# Fitting an antibody to a DUF2993 domain

How can an antibody cover exposed hydrocarbon without stranding the polar groups beside it? That was the problem at this site on a DUF2993 domain-containing protein from the PVC group of bacteria. Its strands and loops placed phenylalanines and prolines close to charged side chains and backbone hydrogen-bonding groups.

Every structure and outcome here is a computer's prediction, and none was measured in a laboratory.

Target sequence: MTLSDVEIMAAATRAFEANKANIPAEARGKVKNLTLAFRPDTVVITGTLSMGFIPMPFEAHCEPSVRPDGETLALRIAKVKAAFFTGDGSSILSALMNQLQAVPEVAAENDTLLVRLPQLLARRGVAVEGRLSDVRVEPGALHVAIN

Starting antibody Fv: VH: EVQLQQSGPELVQPGASVKISCKTSGYIPTKSAIHWVKQSHGKSLEWIGGILTDTGVTSYKQSFKDKATLTVDKSSSTAYMELNSLTSEDSAVYYCATGYYEYWGQGTLVTVSA VL: DILLTQSPAILSVSPGERVSFSCRASQSVKKHLHWFQQRINGSPRLLIEYVSDLMSGIPSRFSGSGSGTDFTLTINSVESEDIADYYCQQSYIGPATFGSGTKLEIK

Predicted complex (target, then binder):
Amino acid sequence: MTLSDVEIMAAATRAFEANKANIPAEARGKVKNLTLAFRPDTVVITGTLSMGFIPMPFEAHCEPSVRPDGETLALRIAKVKAAFFTGDGSSILSALMNQLQAVPEVAAENDTLLVRLPQLLARRGVAVEGRLSDVRVEPGALHVAIN
Amino acid sequence: EVQLQQSGPELVQPGASVKISCKTSGYIPTKSAIHWVKQSHGKSLEWIGGILTDTGVTSYKQSFKDKATLTVDKSSSTAYMELNSLTSEDSAVYYCATGYYEYWGQGTLVTVSA
Amino acid sequence: DILLTQSPAILSVSPGERVSFSCRASQSVKKHLHWFQQRINGSPRLLIEYVSDLMSGIPSRFSGSGSGTDFTLTINSVESEDIADYYCQQSYIGPATFGSGTKLEIK
Repeated sequence: MTLSDVEIMAAATRAFEANKANIPAEARGKVKNLTLAFRPDTVVITGTLSMGFIPMPFEAHCEPSVRPDGETLALRIAKVKAAFFTGDGSSILSALMNQLQAVPEVAAENDTLLVRLPQLLARRGVAVEGRLSDVRVEPGALHVAIN
Repeated sequence: EVQLQQSGPELVQPGASVKISCKTSGYIPTKSAIHWVKQSHGKSLEWIGGILTDTGVTSYKQSFKDKATLTVDKSSSTAYMELNSLTSEDSAVYYCATGYYEYWGQGTLVTVSA
Repeated sequence: DILLTQSPAILSVSPGERVSFSCRASQSVKKHLHWFQQRINGSPRLLIEYVSDLMSGIPSRFSGSGSGTDFTLTINSVESEDIADYYCQQSYIGPATFGSGTKLEIK
């Protein structure tokens, strides 16, 4: 199975819109303009963190893997970069994790996003038959092995 | 391919101002920043300040707050740095760079004559 | 502001030798330390970000190590194209600062 960054973004956007009323008020709107880019062995999440009225551009570089349950895509956030301000990025990580967990198919475990990929794709009418066994990332594409 | 093209060298008199341009071409993420960096002859690099290209929000090193003014023209993808009240201490090569320092302009030599 | 002290100021080595560049911070910058190369008449080029992450297109003979206050850039077999000035930069505590630089010469 091969998924483009456009396809993943479309599924994530649909899931977010369906669930935005469930986002706690303190988490709403802190992270904006989220996009995904696929690079060799890396999923890059880009966006802007609102620190009051000051926008802070960031990139989160994630290492993808498949969990043994055969249905979870794990995205371990290995690095967070801020384009404009200095700092260690911990505020960005916390805000990103809090906002994405509003999506029922997404959970957080320490620095890792756990994505129930078959359920997320089902929102777009894509049925996944079988178990996720492996993942590989190339520019513009996510390749997921199904057994 | 991303490219940063800076305006040409400037020879100016003390007390004058100069405005350096930095035009970005190629793929540019919607959220982007431009840094400005000074390099005096034979010396290291010194961060002047930066600007968010989407919003125009700026940040300056304290020593440059009264020396440099950063602006951006979003329609032309061009960032500008104006240096005012020039002295011989301002003679340097000035660089622009992208927000994560992945791409740099070619540099603009500013020479303040006696 | 964080002072980054690079030593030595000049390294002179033969082709094929291993060389190491030292960068010391006046206080901890954790792993927010980056390395740049600047050839004569050239613009700076980012070699390594976050201590050890090699940028795309940079030869594997370059590597970086360290944390906190002491950092090292290493070229394991120097080539003539490596003649340049090398700068470290920290991005942990504002304003971002650059080191004093080390000039690499090939004899």

HC and LC mark the antibody's heavy and light chains, and residues without either label belong to the target. Numbering is sequential along each chain. Each variant was made from, and compared with, the best design so far, called the parent.

At the start, HC Ala33, HC Leu52 and HC Ser59 gathered around target Phe84, and HC Tyr100 lay against Glu59 and the stretch from Lys81 to Ala83. LC Glu49 formed salt bridges with Lys79 and Lys81, and LC Asp53 with Lys79.

## 1. HC K31N and HC V57W

The variant combining HC K31N and HC V57W came out ahead in the prediction. In CDR-H1, HC Lys31 had rested against Asn33, whereas the shorter asparagine hydrogen-bonded to Thr48. In CDR-H2, HC Val57 had reached only Pro55, but tryptophan spread across Ile54, Pro55 and Phe84. Framework HC Trp47 also met Phe84, while HC Ser59 left it. Either the polar pairing or the wider nonpolar cover could have helped. Both mutations were carried forward.

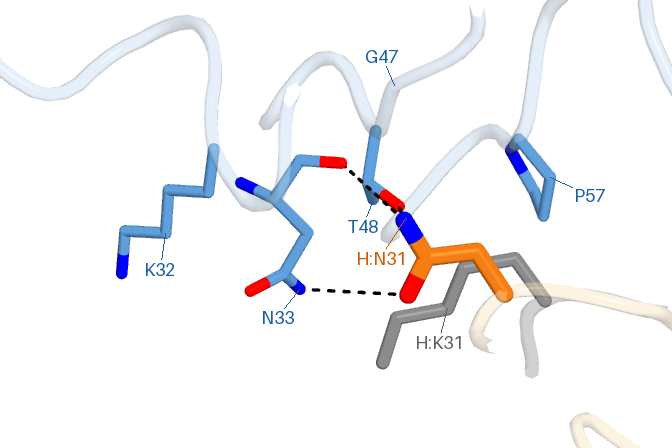
HC K31N near target Asn33 and Thr48, with the old side chain gray, the new one orange and target residues blue. Dashes in these pictures mark polar contacts in a single prediction; the discussion ignores those that don't recur across predictions.

## 2. LC S91N

LC S91N, in CDR-L3, left predicted affinity essentially unchanged. Serine had grazed Phe84 and Phe85. Asparagine also came near Ala82 and Thr86 but formed no firm interaction, and the parent was retained.

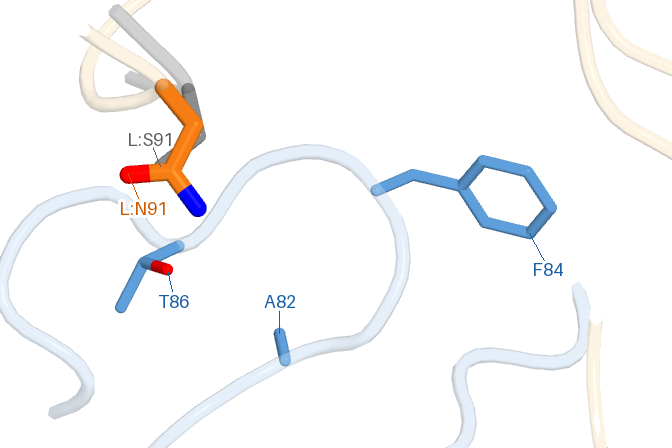
LC S91N beside target Ala82, Phe84 and Thr86.

## 3. HC I51L and HC Y100S

With HC I51L and HC Y100S, the design ranked far lower and was discarded. HC Ile51 in CDR-H2 had only brushed Phe84. HC Tyr100 in CDR-H3 had hydrogen-bonded to the backbone of Pro57 and Phe58 and nestled against Phe58, Glu59, Lys81, Ala82 and Ala83. The variant could not be placed reliably on the target. Losing the large ring was the likelier cause, although the mutations were not separated.

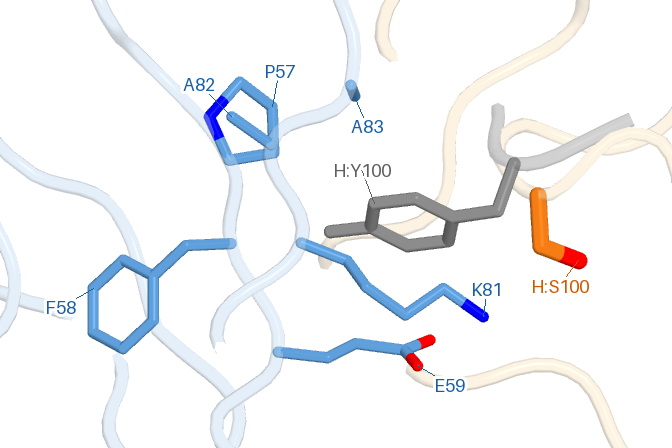
HC Y100S with target Pro57 to Glu59 and Lys81 to Ala83.

## 4. HC N31M and LC S91E

Together, HC N31M and LC S91E were predicted to impair binding. Methionine lost the hydrogen bond from HC Asn31 to Thr48 and found no lasting contact. Glutamate at LC 91 merely skimmed Ala83 and Phe85, bringing a charge with no evident partner. Either could have been costly, and neither was kept.

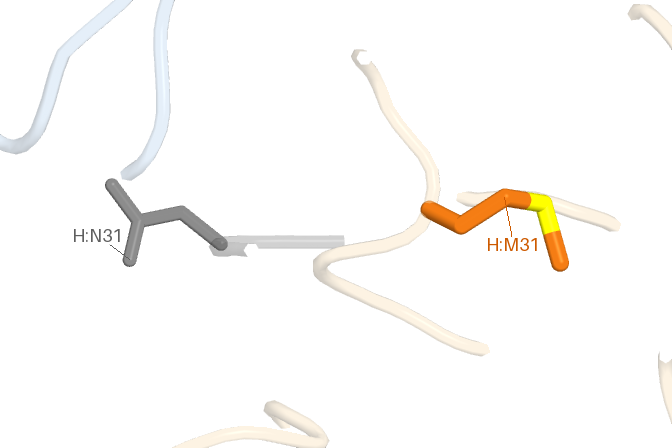
HC N31M, with the parent superimposed on the variant's pose.

## 5. HC N31T and HC W57D

The pairing of HC N31T and HC W57D ranked about level with the parent, which stayed. Threonine gave up the Thr48 hydrogen bond for glancing contacts, and aspartate kept Pro55 but lost the tryptophan's reach to Ile54 and Phe84. The contacts did not explain this tolerance, which cautioned against calling either HC Asn31 or HC Trp57 essential.

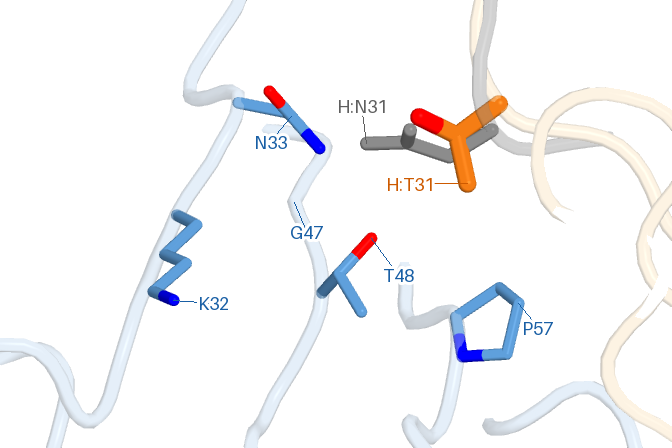
HC N31T near target Asn33, Thr48 and Pro57.

## 6. LC Y50T

Predicted affinity increased with LC Y50T, in CDR-L2. Tyrosine had lain against Lys79 and Lys81, while threonine kept only Lys79. Elsewhere, LC His32 gained contact with Thr86, LC Ser91 formed a backbone-to-backbone hydrogen bond with it, and HC Ala33 eased away from Phe84. Removing the bulky ring may have let the light chain settle closer to the Thr86 loop. This variant became the parent.

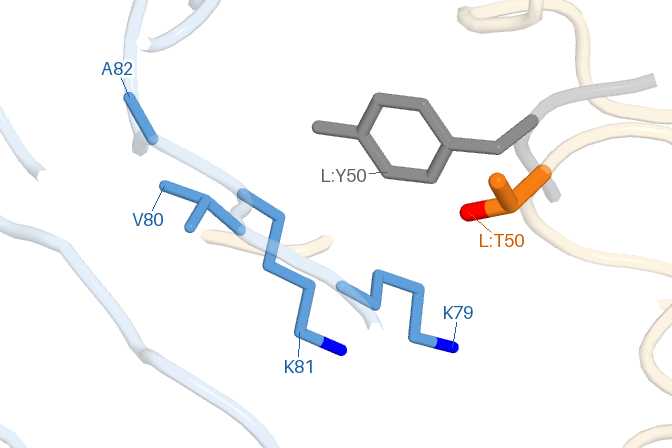
LC Y50T beside target Lys79 and Lys81.

## 7. HC Y100F and LC S91N

HC Y100F with LC S91N ranked higher, and both were adopted. Phenylalanine preserved the tyrosine's packing but lost its hydrogen bonds to the Pro57 and Phe58 backbone, so the hydroxyl appeared dispensable. LC Asn91 retained the backbone bond to Thr86 and added a hydrogen bond to the Ala82 backbone. LC S91N alone had been neutral, but in a different parent, so the credit could not be assigned.

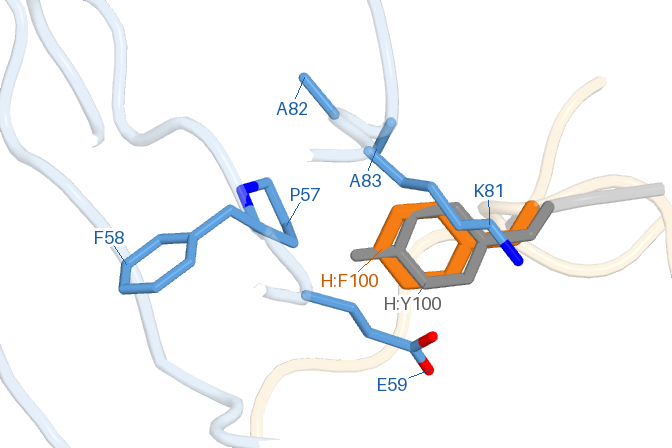
HC Y100F among target Phe58, Glu59, Lys81, Ala82 and Ala83.

## 8. LC T50N and LC A96G

The prediction put LC T50N with LC A96G behind the parent. Asparagine loosened the contact that LC Thr50 had made with Lys79, perhaps because an amide suits a lysine's hydrocarbon stem less well than a methyl group does. At LC 96 in CDR-L3, alanine and glycine alike only skirted Phe84, though glycine may have made the loop more flexible. HC Asn31 also lost the hold on Asn33 that it had in the parent. Both mutations were dropped.

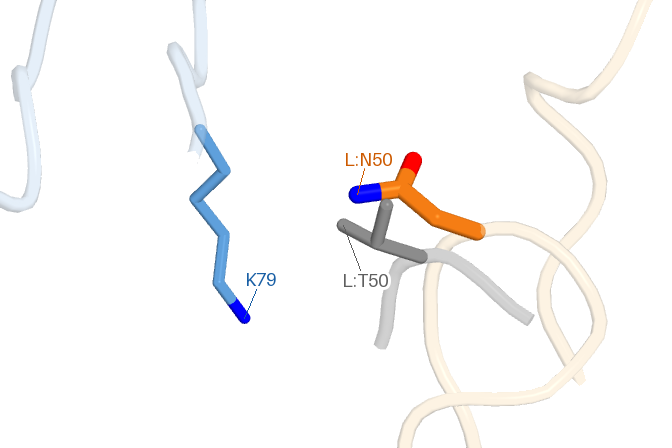
LC T50N next to target Lys79.

## 9. LC G94E

LC G94E made no appreciable difference to predicted binding and was not kept. This CDR-L3 glycine had scarcely met Phe85. Glutamate leaned against that ring, and HC Ser59 regained Phe84, but extra contact did not translate into a higher rank.

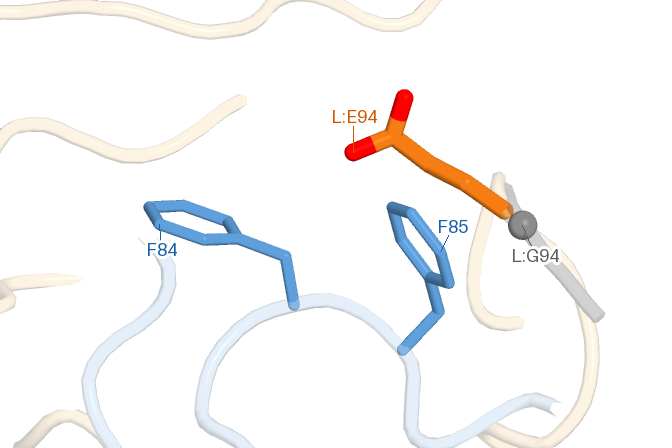
LC G94E with target Phe84 and Phe85.

## 10. HC A33F and HC F100D

Predicted affinity decreased sharply when HC A33F accompanied HC F100D. The antibody took a different pose. HC Ala33 in CDR-H1 had lightly touched Pro57, Ala83 and Phe84, whereas phenylalanine pressed against Phe53 and Phe84. HC Asp100 abandoned the old ring's site, meeting Phe53 and the Gly52 backbone instead. A carboxylate would plausibly be unwelcome near Glu59 and nonpolar groups, but added bulk at HC 33 might also have forced the move. The parent remained.

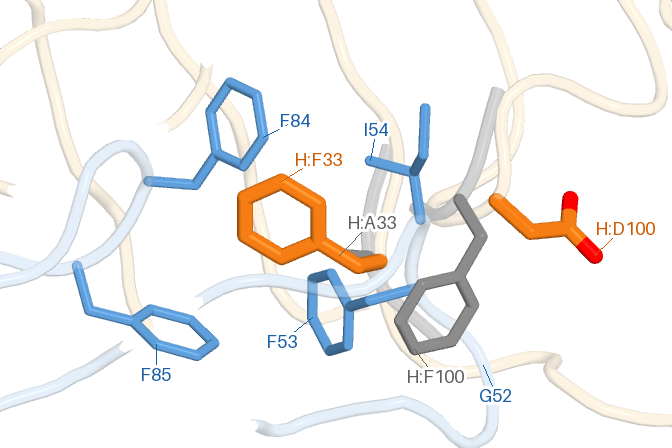
HC F100D and HC A33F near target Gly52, Phe53 and Phe84, with the parent overlaid on the new pose.

## 11. LC Y92S and LC A96V

The CDR-L3 mutations LC Y92S and LC A96V ranked lower and were set aside. Serine kept the backbone pairing with Gly87 and added a hydrogen bond there, but lost the tyrosine's packing against Gly87 and Asp88. Valine, like alanine, stayed at the fringe of Phe84. HC Trp47 lost Phe84 and HC Asn31 lost Asn33, while HC Ala33 gained Phe84 and LC Lys30 met Asp88. Either the missing ring or crowding by valine might have been responsible.

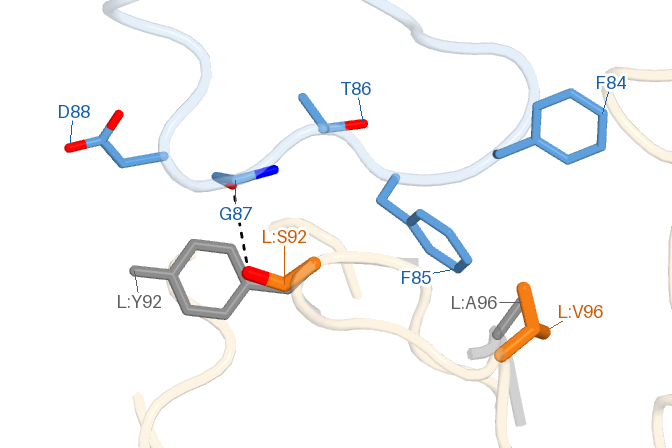
LC Y92S and LC A96V along target Phe84 to Asp88.

## 12. HC F100M

The variant carrying HC F100M tied, roughly, with the parent in the prediction. Methionine covered the same residues as phenylalanine, suggesting that a long, pliable nonpolar chain could stand in for a ring. HC Glu102 gained a salt bridge to Arg39, and HC Asn31 lost its hydrogen bond to Asn33. Phenylalanine stayed.

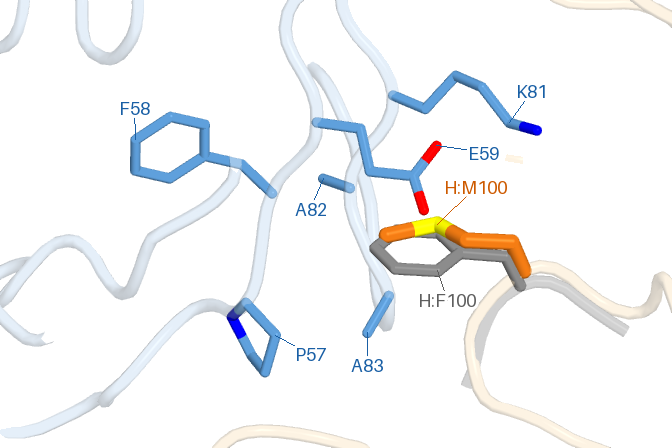
HC F100M among target Phe58, Glu59 and Lys81 to Ala83.

## 13. HC H35V

HC H35V, in CDR-H1, was predicted to impair binding severely. Valine still touched Phe84 but could not replace the histidine's hydrogen bond to the Ala83 backbone. HC Trp47 lost Phe84 and LC Asn91 lost its bond to Ala82, although HC Ala33 moved against Phe84. Histidine, which was retained, probably both satisfied the target backbone and held this loop in position.

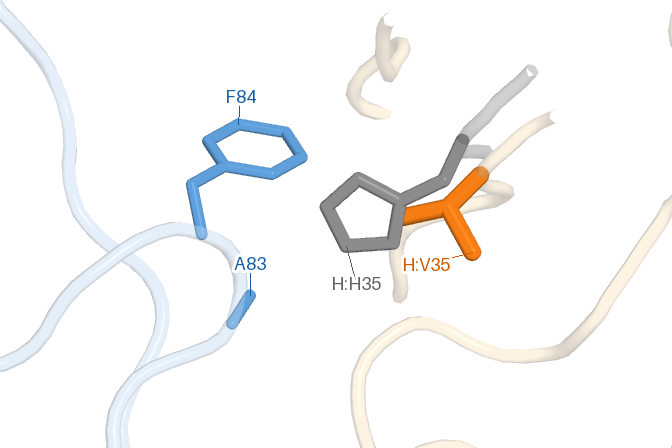
HC H35V beside target Ala83 and Phe84.

## 14. HC G99T

HC G99T, in CDR-H3, was predicted to improve binding and was carried forward. Glycine had offered Ala83 almost nothing, whereas threonine fitted against it, taking over that contact from HC Phe100. CDR-H1 also adjusted: HC Thr30 met Asn33, and HC Asn31 shifted its packing from Asn33 to Thr46 and Gly47. The small branched side chain may have filled a gap and stiffened CDR-H3.

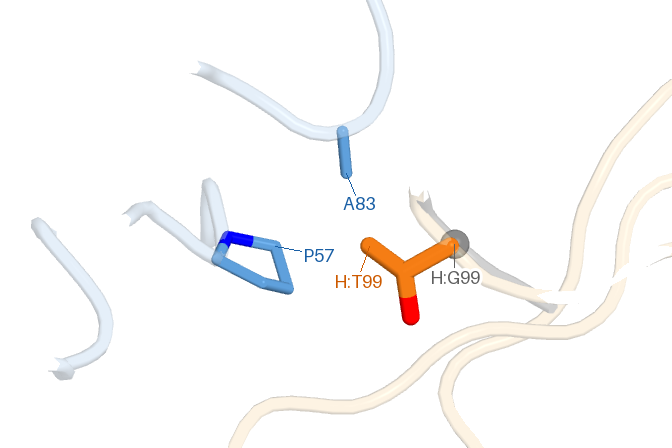
HC G99T with target Pro57 and Ala83.

## 15. HC F100I

HC F100I came out far behind in the prediction and was rejected. Phenylalanine had lain against Phe58, Glu59, Lys81 and Ala82, but isoleucine yielded no trustworthy pose. Since methionine had been tolerated in the previous parent, hydrophobicity alone seemed insufficient. Isoleucine is shorter and branches next to the backbone, which may have spoiled the fit.

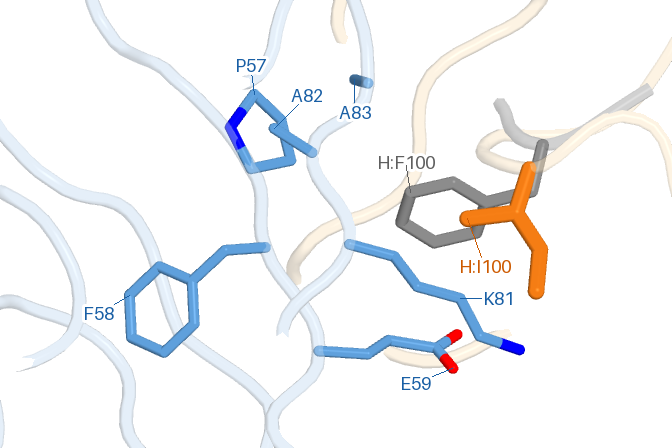
HC F100I near target Phe58, Glu59, Lys81 and Ala82.

## 16. HC L52Y and HC F100I

Combining HC L52Y with HC F100I ranked far lower, and the parent stood. HC Leu52 in CDR-H2 had sat among Pro55, Pro57 and Phe84. Neither the tyrosine's contacts nor the isoleucine's could be read, because the pose was uncertain. HC F100I alone had done comparable damage, so this showed only that tyrosine did not rescue it.

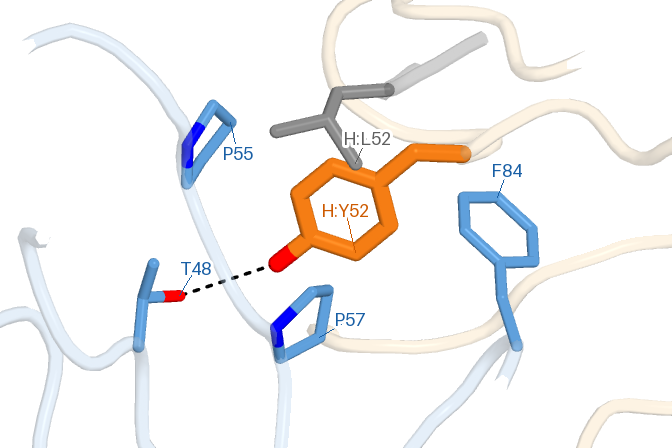
HC L52Y among target Thr48, Pro55, Pro57 and Phe84.

## The resulting design

Variant 14 was the best overall, ranking far above the start with a confidently predicted interface. It carried HC K31N, V57W, G99T and Y100F, together with LC Y50T and S91N.

Final sequence: VH: EVQLQQSGPELVQPGASVKISCKTSGYIPTNSAIHWVKQSHGKSLEWIGGILTDTGWTSYKQSFKDKATLTVDKSSSTAYMELNSLTSEDSAVYYCATTFYEYWGQGTLVTVSA VL: DILLTQSPAILSVSPGERVSFSCRASQSVKKHLHWFQQRINGSPRLLIETVSDLMSGIPSRFSGSGSGTDFTLTINSVESEDIADYYCQQNYIGPATFGSGTKLEIK

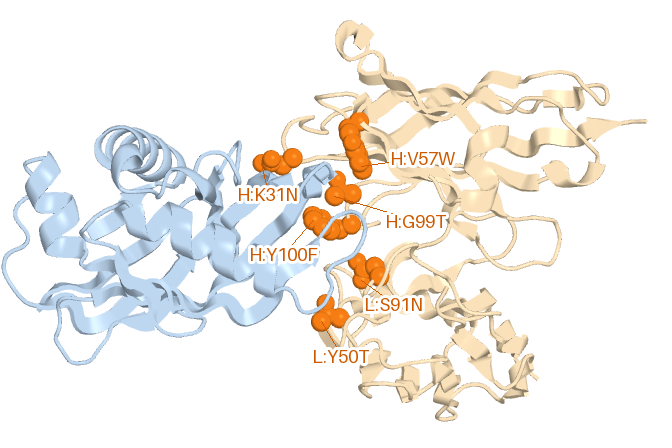
The whole final complex, with the target pale blue, the antibody pale orange and side chains that differ from the start as orange spheres.

## What the predictions favored

The clearest preferences lay around target Ala83 and Phe84 and the neighboring strands. The predictions favored histidine at HC 35 to bond with the Ala83 backbone, threonine over glycine at HC 99, and a long, largely nonpolar side chain at HC 100, whether phenylalanine, methionine or tyrosine. HC Trp47, HC Leu52 and HC Trp57 supplied hydrophobic cover for Phe84, though HC 57 appeared forgiving. Polar HC Asn31 paired with Thr48 without proving indispensable.

On the light chain, the favored design placed compact threonine at LC 50, between acidic LC Glu49 and LC Asp53, which engaged the target's lysines but were never varied. LC Asn91 and LC Tyr92 paired backbone to backbone with Thr86 and Gly87.

The main things to avoid were valine at HC 35 and isoleucine at HC 100. Serine or aspartate at HC 100, and either substitution for LC Ala96, also accompanied lower ranks, though only alongside other mutations.